# Refining a nanobody against a HicB family protein

The target is a HicB family protein from a Verrucomicrobiaceae bacterium.

Target sequence: MVMKTYILIIEGDAVSGYSAYFPDVLGCVTAGDSLDEIRRLAAEALALHLEGDTAPPARSLAEILADPEVASDLDGSELYVPVAYDAEQFAAA

Starting nanobody, numbered sequentially rather than by an antibody scheme: QVQLVESGGGLVQVGGSLRLSCVVSGSFYSSGFMGWYRQAPGKRREMVADITNRGKTFYAGSVKGRFTISRDNAKKTSYLQMNNVKPEDTGVYYCRLTPSTAYWGQGTQVTVSS

In silico complex, binder last:
Amino acid sequence: MVMKTYILIIEGDAVSGYSAYFPDVLGCVTAGDSLDEIRRLAAEALALHLEGDTAPPARSLAEILADPEVASDLDGSELYVPVAYDAEQFAAA
Amino acid sequence: QVQLVESGGGLVQVGGSLRLSCVVSGSFYSSGFMGWYRQAPGKRREMVADITNRGKTFYAGSVKGRFTISRDNAKKTSYLQMNNVKPEDTGVYYCRLTPSTAYWGQGTQVTVSS
Repeated sequence: MVMKTYILIIEGDAVSGYSAYFPDVLGCVTAGDSLDEIRRLAAEALALHLEGDTAPPARSLAEILADPEVASDLDGSELYVPVAYDAEQFAAA
Repeated sequence: QVQLVESGGGLVQVGGSLRLSCVVSGSFYSSGFMGWYRQAPGKRREMVADITNRGKTFYAGSVKGRFTISRDNAKKTSYLQMNNVKPEDTGVYYCRLTPSTAYWGQGTQVTVSS
């Protein structure tokens, strides 16, 4: 079992809705109307996105915030949620 | 029910520009990501660009600096501006609407010719 923890970045609010993405998993995105919904949908999206593929390297929150390509788009209102992923559950059959 | 309709595909010369559009019909277009994916013959469908409802953008490394995604929420439309196109940009371009069990358009062909 190889567990990786990807940082989910959540933006938005209850009025405009929430959007979330994984900086380390390009294209793995989701949206929802509540934080509980977005956390559930993000975990599902991550599993589906990585199914059958090699899981990319997972960076810590500190490493992600040090990346200027990520940090330049942040305005300080974002939430950061660790999402665990079992990297071996879809290893080559 | 949600439908996505791509347009703007066609033949473009290497180094040229093309603008793709995706119009969403139905009631579902408020807080989601809109995105563009592409698929070349014999290859997997790959992410090209995504944009949040607040305008934050994400690009595949192969298109960064050449392509620009934008959206007009009032028109329920996303756009992909393709500049300085290369032969490897040839493929069927699909728009996608979040969530991850996504709504997809039917695709629009982009062919880059020398």

All structures, and all judgments of whether a mutation raises, lowers or preserves binding, are computed rather than measured.

## The binding loops and the target's strands

Candidate 1 carries S100R in CDR3, where the binder's Ser100 has no consistent contact with the target. Put simply, it is predicted to stick about as tightly as the starting design, which remains the reference, meaning the best design so far. Arg100 forms salt bridges with target Asp33 and Glu37 and lies against Glu37 and Leu41. The cost of desolvating and ordering a long side chain may cancel what these contacts offer.

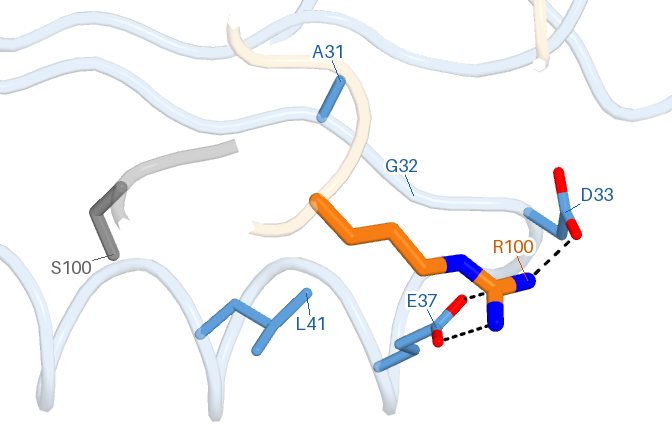
S100R near target Asp33, Glu37 and Leu41, with the old binder laid onto the new pose (old side chain gray, new one orange, target residues blue). In every panel, a dashed line is a polar contact in that particular model; the discussion ignores those that don't recur across predictions.

Candidate 2 combines F33W in CDR1 with K56N in CDR2. Phe33 covers target Ser19, Ala20, Tyr21 and Val29. Lys56 forms salt bridges with target Glu11 and Glu78, touches Tyr21 and Asp73, and hydrogen-bonds to the Asp73 backbone. With both mutations we see looser predicted binding, and neither is kept. No reliable pose emerges. Removing a positive charge from acidic surroundings is a plausible cause, but the two effects cannot be separated.

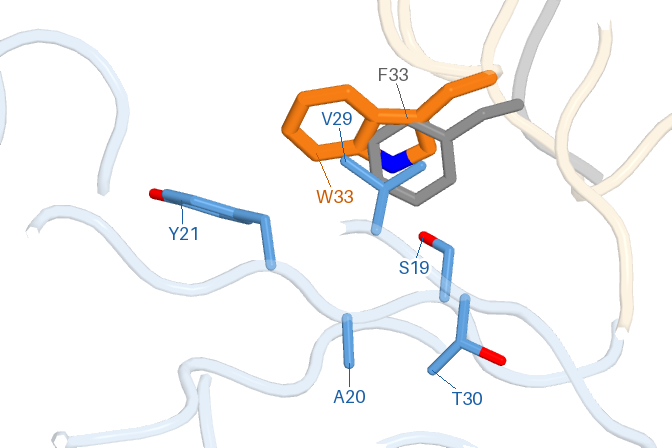
F33W beside target Ser19, Ala20, Tyr21, Val29 and Thr30.

Candidate 3 makes F58Y in CDR2, where Phe58 rests against target Tyr21. Introduced into the reference, it produces a loss in predicted binding and is dropped. The complex is too uncertain to show new contacts, though the result suggests that this site accommodates an added hydroxyl poorly.

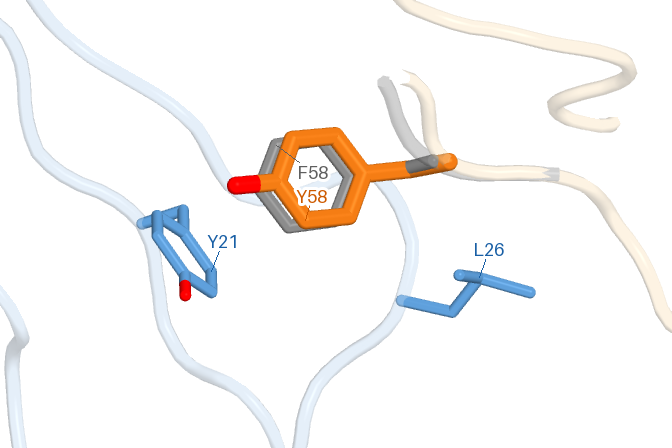
F58Y beside target Tyr21 and Leu26.

Candidate 4 pairs S31V in CDR1 with T52D in CDR2. The Ser31 backbone hydrogen-bonds to target Ser19, while Thr52 touches and hydrogen-bonds to target Glu11. Once both are changed, the modelled interaction is roughly preserved, and the reference stands. Val31 meets target Gly17, Asp52 brings a like charge close to Glu11, and binder Phe33 loses contact with target Tyr21. The new packing may offset the repulsion, or both effects may be small.

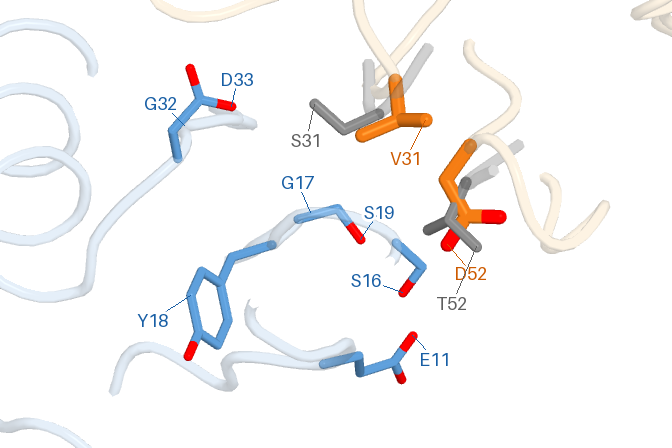
S31V and T52D with target residues including Glu11, Gly17 and Ser19.

Candidate 5 carries F33D and R54K. Phe33 spans the target's strands at Tyr21 and Val29, and Arg54 of CDR2 leans on target Glu11. Relative to the reference, the predicted interaction is weaker, so the pair is discarded. The binder cannot be placed with confidence. R54K conserves charge, which makes a carboxylate on a largely nonpolar patch the likelier problem, although neither mutation is tested alone.

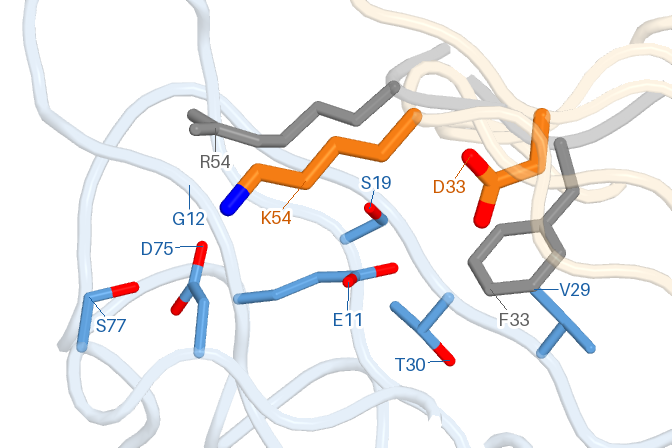
F33D and R54K with target residues including Glu11, Ser19 and Val29.

Candidate 6 introduces R54E and F58W, replacing residues that touch target Glu11 and Tyr21, respectively. Computed engagement of the target is reduced, and the reference is unchanged. Again there is no trustworthy pose. A negative charge near Glu11, a bulkier ring near Tyr21, or both could be responsible.

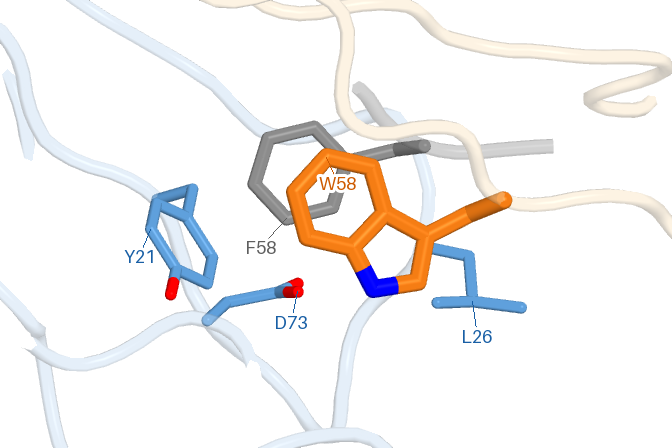
F58W beside target Tyr21, Leu26 and Asp73.

## CDR3 and the strand around target Thr30

Candidate 7 makes T101S at a CDR3 position with no lasting target contact. The binder is expected to stick much as before, and the mutation is not carried forward. Ser101 finds no regular partner either, so the missing methyl group probably contributes little to the interface.

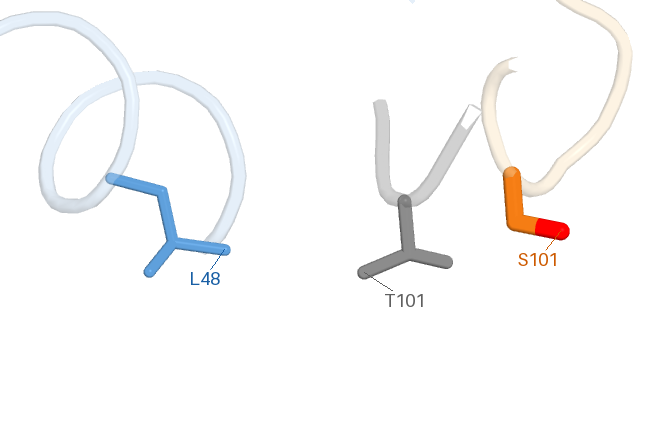
T101S shown with target Leu48.

Candidate 8 joins F33W to P99S. Phe33 lies over target Ser19, Ala20, Tyr21 and Val29, while Pro99 of CDR3 only grazes target Thr30. If we introduce both, we see tighter predicted binding, and this candidate becomes the reference.

Trp33 contacts target Ser19, Tyr21, Val29 and Thr30, and hydrogen-bonds to the Thr30 backbone. The Ser99 backbone bonds to target Thr30 and to the backbone of Ala31, while binder Thr52 loses its packing against target Glu11. Each mutation supplies a donor that was absent: the indole NH of tryptophan, and the backbone NH that proline lacks. Together they probably fasten the binder to this strand. F33W also appears in candidate 2, so its partner mutation matters, and the credit here belongs to the pair.

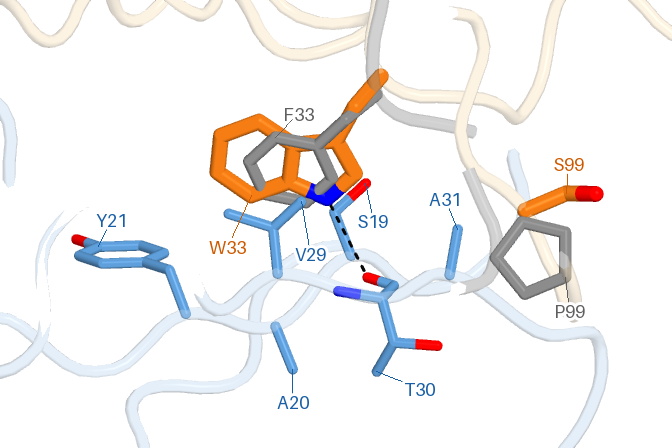
F33W and P99S with target residues including Tyr21, Val29, Thr30 and Ala31.

## CDR2 against target Glu11 and Tyr21

Candidate 9 makes F58W alone, replacing the phenyl ring that meets target Tyr21. In the new reference, it produces a large loss in predicted binding and is rejected. Trp58 still touches Tyr21, but the backbone bond between binder Ser99 and target Ala31 disappears. The larger ring may disturb how the binder sits, though the contacts do not explain so large a loss.

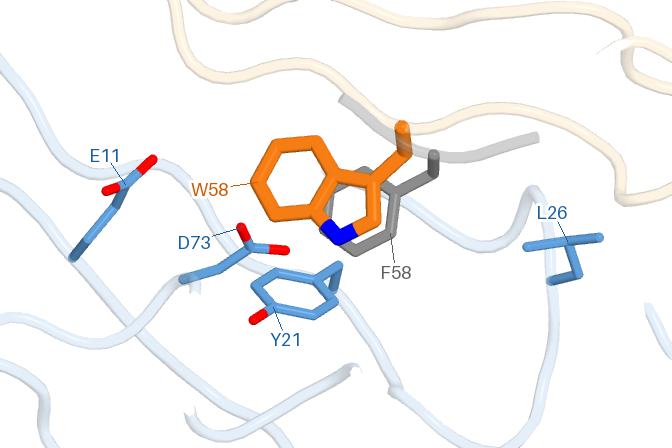
F58W among target Glu11, Tyr21, Leu26 and Asp73.

Candidate 10 carries T52N, at a position where threonine now only brushes target Glu11. Once it is made, the modelled interaction is strengthened, and T52N joins the reference. Asn52 hydrogen-bonds to target Glu11 and Ser19. Its neutral amide reaches farther than the threonine hydroxyl and can both donate and accept, which likely suits these neighbors. The backbone bond from binder Ser99 to target Ala31 is lost here too, so it appears dispensable.

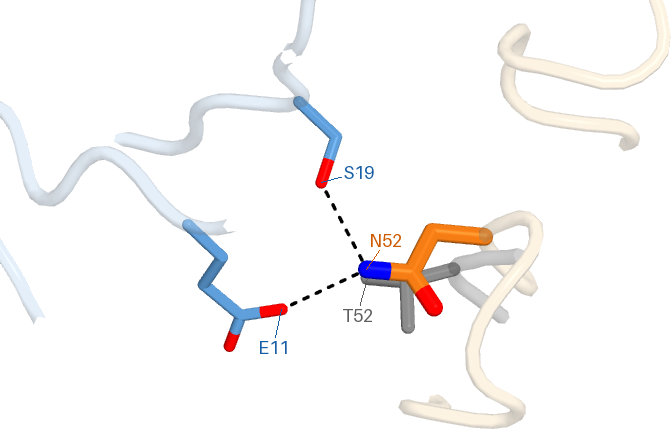
T52N beside target Glu11 and Ser19.

Candidate 11 makes N52R, replacing the amide that links target Glu11 and Ser19. The predicted interaction is far weaker than that of the reference, so Asn52 stays. Arg52 lies against Glu11 and forms a salt bridge with it, but the Ser19 bond is gone. Binder Lys56 leaves target Tyr21, gaining contact with Asp73 and a salt bridge with Glu78. Arginine is probably too long for this site, and complementary charge does not seem to compensate for the poorer fit.

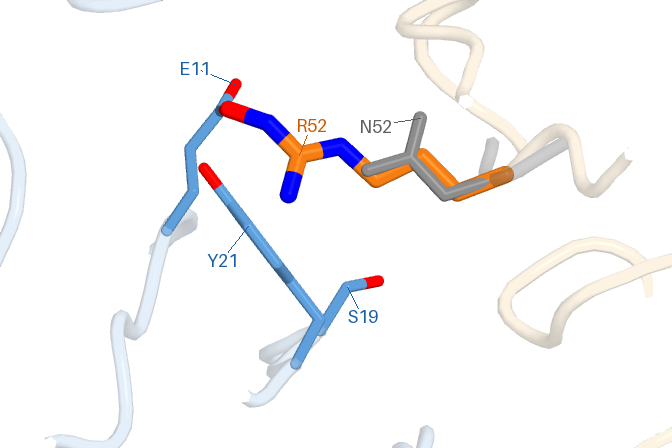
N52R beside target Glu11, Ser19 and Tyr21.

Candidate 12 combines N52L and F58Y, altering the hydrogen-bonding partner of target Glu11 and Ser19 and the ring against target Tyr21. Computed engagement falls sharply, and both mutations are set aside. Leu52 touches the same neighbors without bonding to them, and Tyr58 stays against Tyr21. The binder's Ser31 backbone gains a bond to Ser19, but its Lys56 loses target Tyr21 and its Ser99 loses the bond to target Thr30. Covering polar groups with leucine is probably costly, and F58Y is already unfavorable alone in candidate 3.

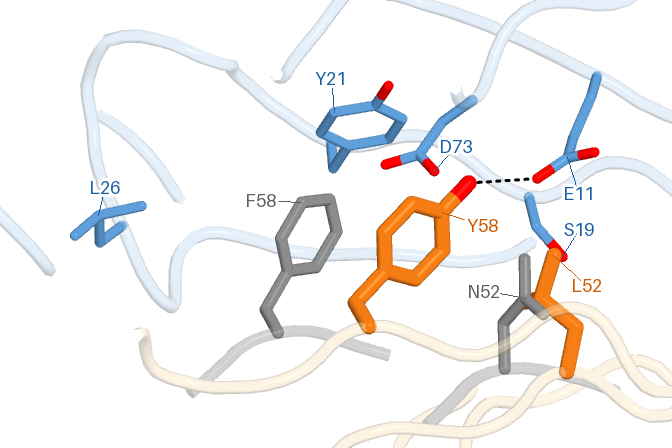
N52L and F58Y with target residues including Glu11, Ser19 and Tyr21.

## Around target Gly27 and Val29

Candidate 13 places R96P and T98Y in CDR3. Arg96 hydrogen-bonds to the backbone of target Gly27, and Thr98 sits against target Val29. Put simply, the pair is predicted to make the binder stick less tightly, and it is not kept. Tyr98 retains the Val29 contact, Pro96 has no stable partner, and binder Ser99 loses its bond to target Thr30. Proline cannot replace arginine as a donor and may also distort the base of the loop, although the bulk of tyrosine could contribute.

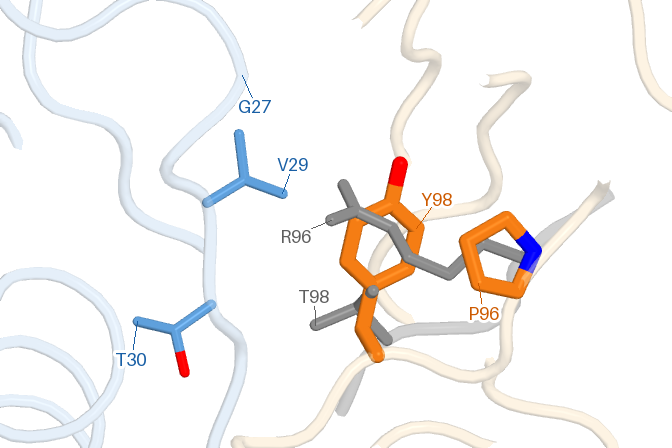
R96P and T98Y beside target Gly27, Val29 and Thr30.

Candidate 14 carries D50S in CDR2 and S100V in CDR3. Asp50 lightly touches target Gly27 and Val29, as Ser100 does target Ala31 and Leu41. With both mutations we see looser modelled binding, and the reference holds. Val100 packs against Leu41 and binder Ser31 against target Gly17, while Ser50 makes no persistent contact. Binder Tyr37 and Arg96 both lose their bonds to the Gly27 backbone, and Lys56 no longer packs against target Glu11. One possibility is that Asp50 positions neighboring binder side chains, and so matters despite its faint contact with the target.

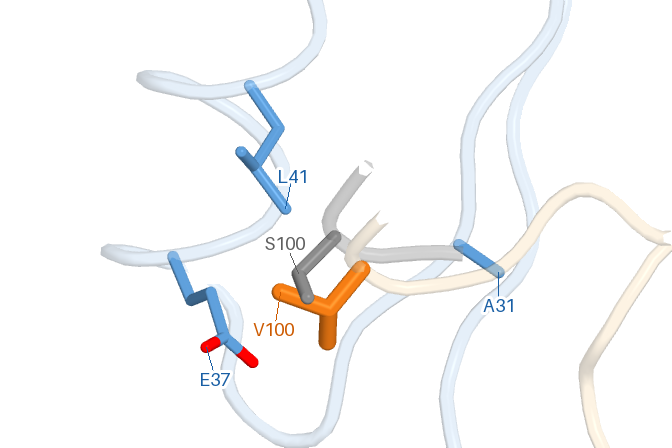
S100V beside target Ala31, Glu37 and Leu41.

## CDR1 and CDR2 across target Ser19 and Tyr21

Candidate 15 introduces W33Y and N52D. Trp33 covers the target's strands and bonds to its Thr30 backbone, while Asn52 bonds to target Glu11 and Ser19. The pair produces a large loss in predicted binding and is discarded. Tyr33 touches target Ser19, Ala20 and Val29 and bonds to the Ala20 backbone, giving up Tyr21 and Thr30. Asp52 sets a negative charge beside Glu11, and binder Lys56 trades packing against Glu11 for target Asp73. New backbone bonds from binder Ser99 and Ser100 to target Ala31 do not make up the difference. Aspartate is tolerated in candidate 4, but here it displaces the more favorable asparagine, and losing the indole may add to the cost.

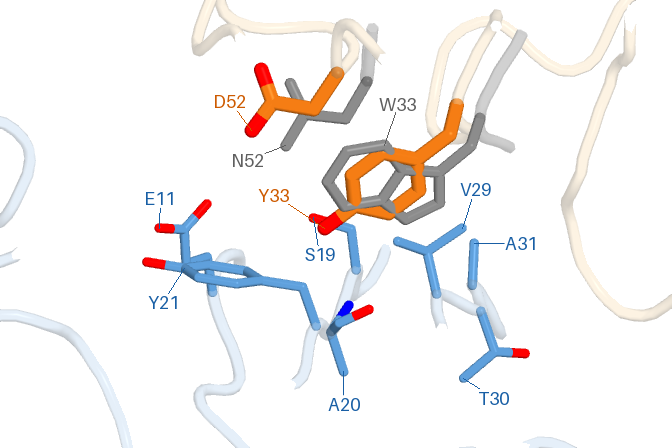
W33Y and N52D with target residues including Glu11, Ser19, Ala20 and Thr30.

Candidate 16 pairs S31A with F58L. Ser31 skims target Ser16, Tyr18 and Ala31, and Phe58 rests on target Tyr21. Once both mutations are made, the predicted interaction is strengthened, and this candidate becomes the reference. The binder's Ala31 makes only glancing contacts, while Leu58 keeps the packing against Tyr21. Binder Arg54 now reaches target Gly12, and Lys56 exchanges its salt bridge with target Glu11 for a hydrogen bond to Tyr21. A smaller side chain at position 58 may let CDR2 settle more comfortably, consistent with the losses for tyrosine and tryptophan, but S31A could share the credit.

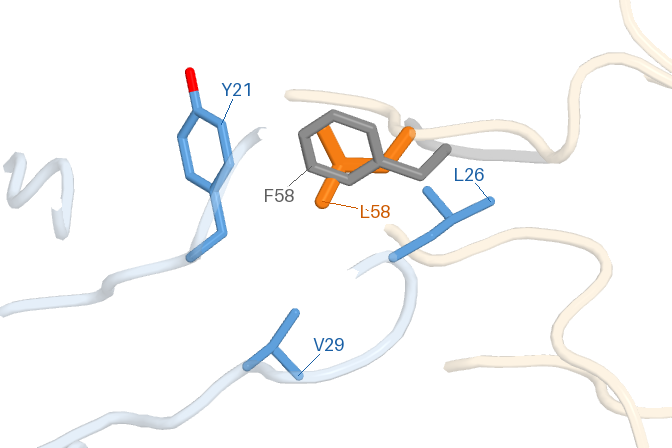
F58L beside target Tyr21, Leu26 and Val29.

## The interface as a whole

The best design overall is candidate 16, which carries S31A, F33W, T52N, F58L and P99S. It is predicted to bind far better than the starting nanobody, and its interface is modelled with confidence.

Final sequence: QVQLVESGGGLVQVGGSLRLSCVVSGSFYSAGWMGWYRQAPGKRREMVADINNRGKTLYAGSVKGRFTISRDNAKKTSYLQMNNVKPEDTGVYYCRLTSSTAYWGQGTQVTVSS

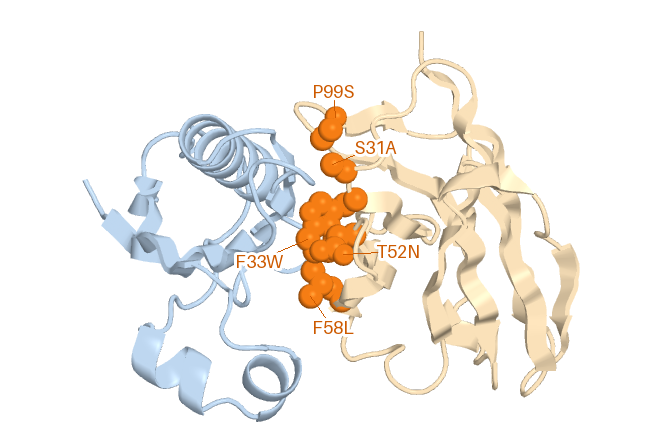
The final complex, with the target pale blue, the binder pale orange and the side chains that differ from the start as orange spheres.

The predictions favor a binder that covers the target's strands and hydrogen-bonds to their exposed backbone. Tryptophan at binder position 33 does both, and is favored together with serine in place of proline at 99. Position 52 does best with a compact, neutral amide that can bond to target Glu11 and Ser19. Position 58 prefers a modest nonpolar side chain against target Tyr21, with leucine, accompanied by alanine at 31, faring best.

The models also support keeping the surrounding contacts: binder Lys56 against target Tyr21 and Asp73, and binder Tyr37 and Arg96 at target Gly27, perhaps assisted by Asp50. In the binder's framework, Met47 packs against target Leu26, while Arg44 and Lys64 retain salt bridges with target Asp53 and Glu69, although none of these is varied.

The clearest things to avoid are arginine at 52 and tyrosine or tryptophan at 58. Paired mutations also argue, less directly, against leucine or aspartate in place of Asn52, aspartate or tyrosine at 33, glutamate at 54 and proline at 96. Although the target is acidic, new salt bridges from positions 52 and 100 bring no predicted gain, and the predictions instead favor side chains of fitting size with well-placed hydrogen bonds.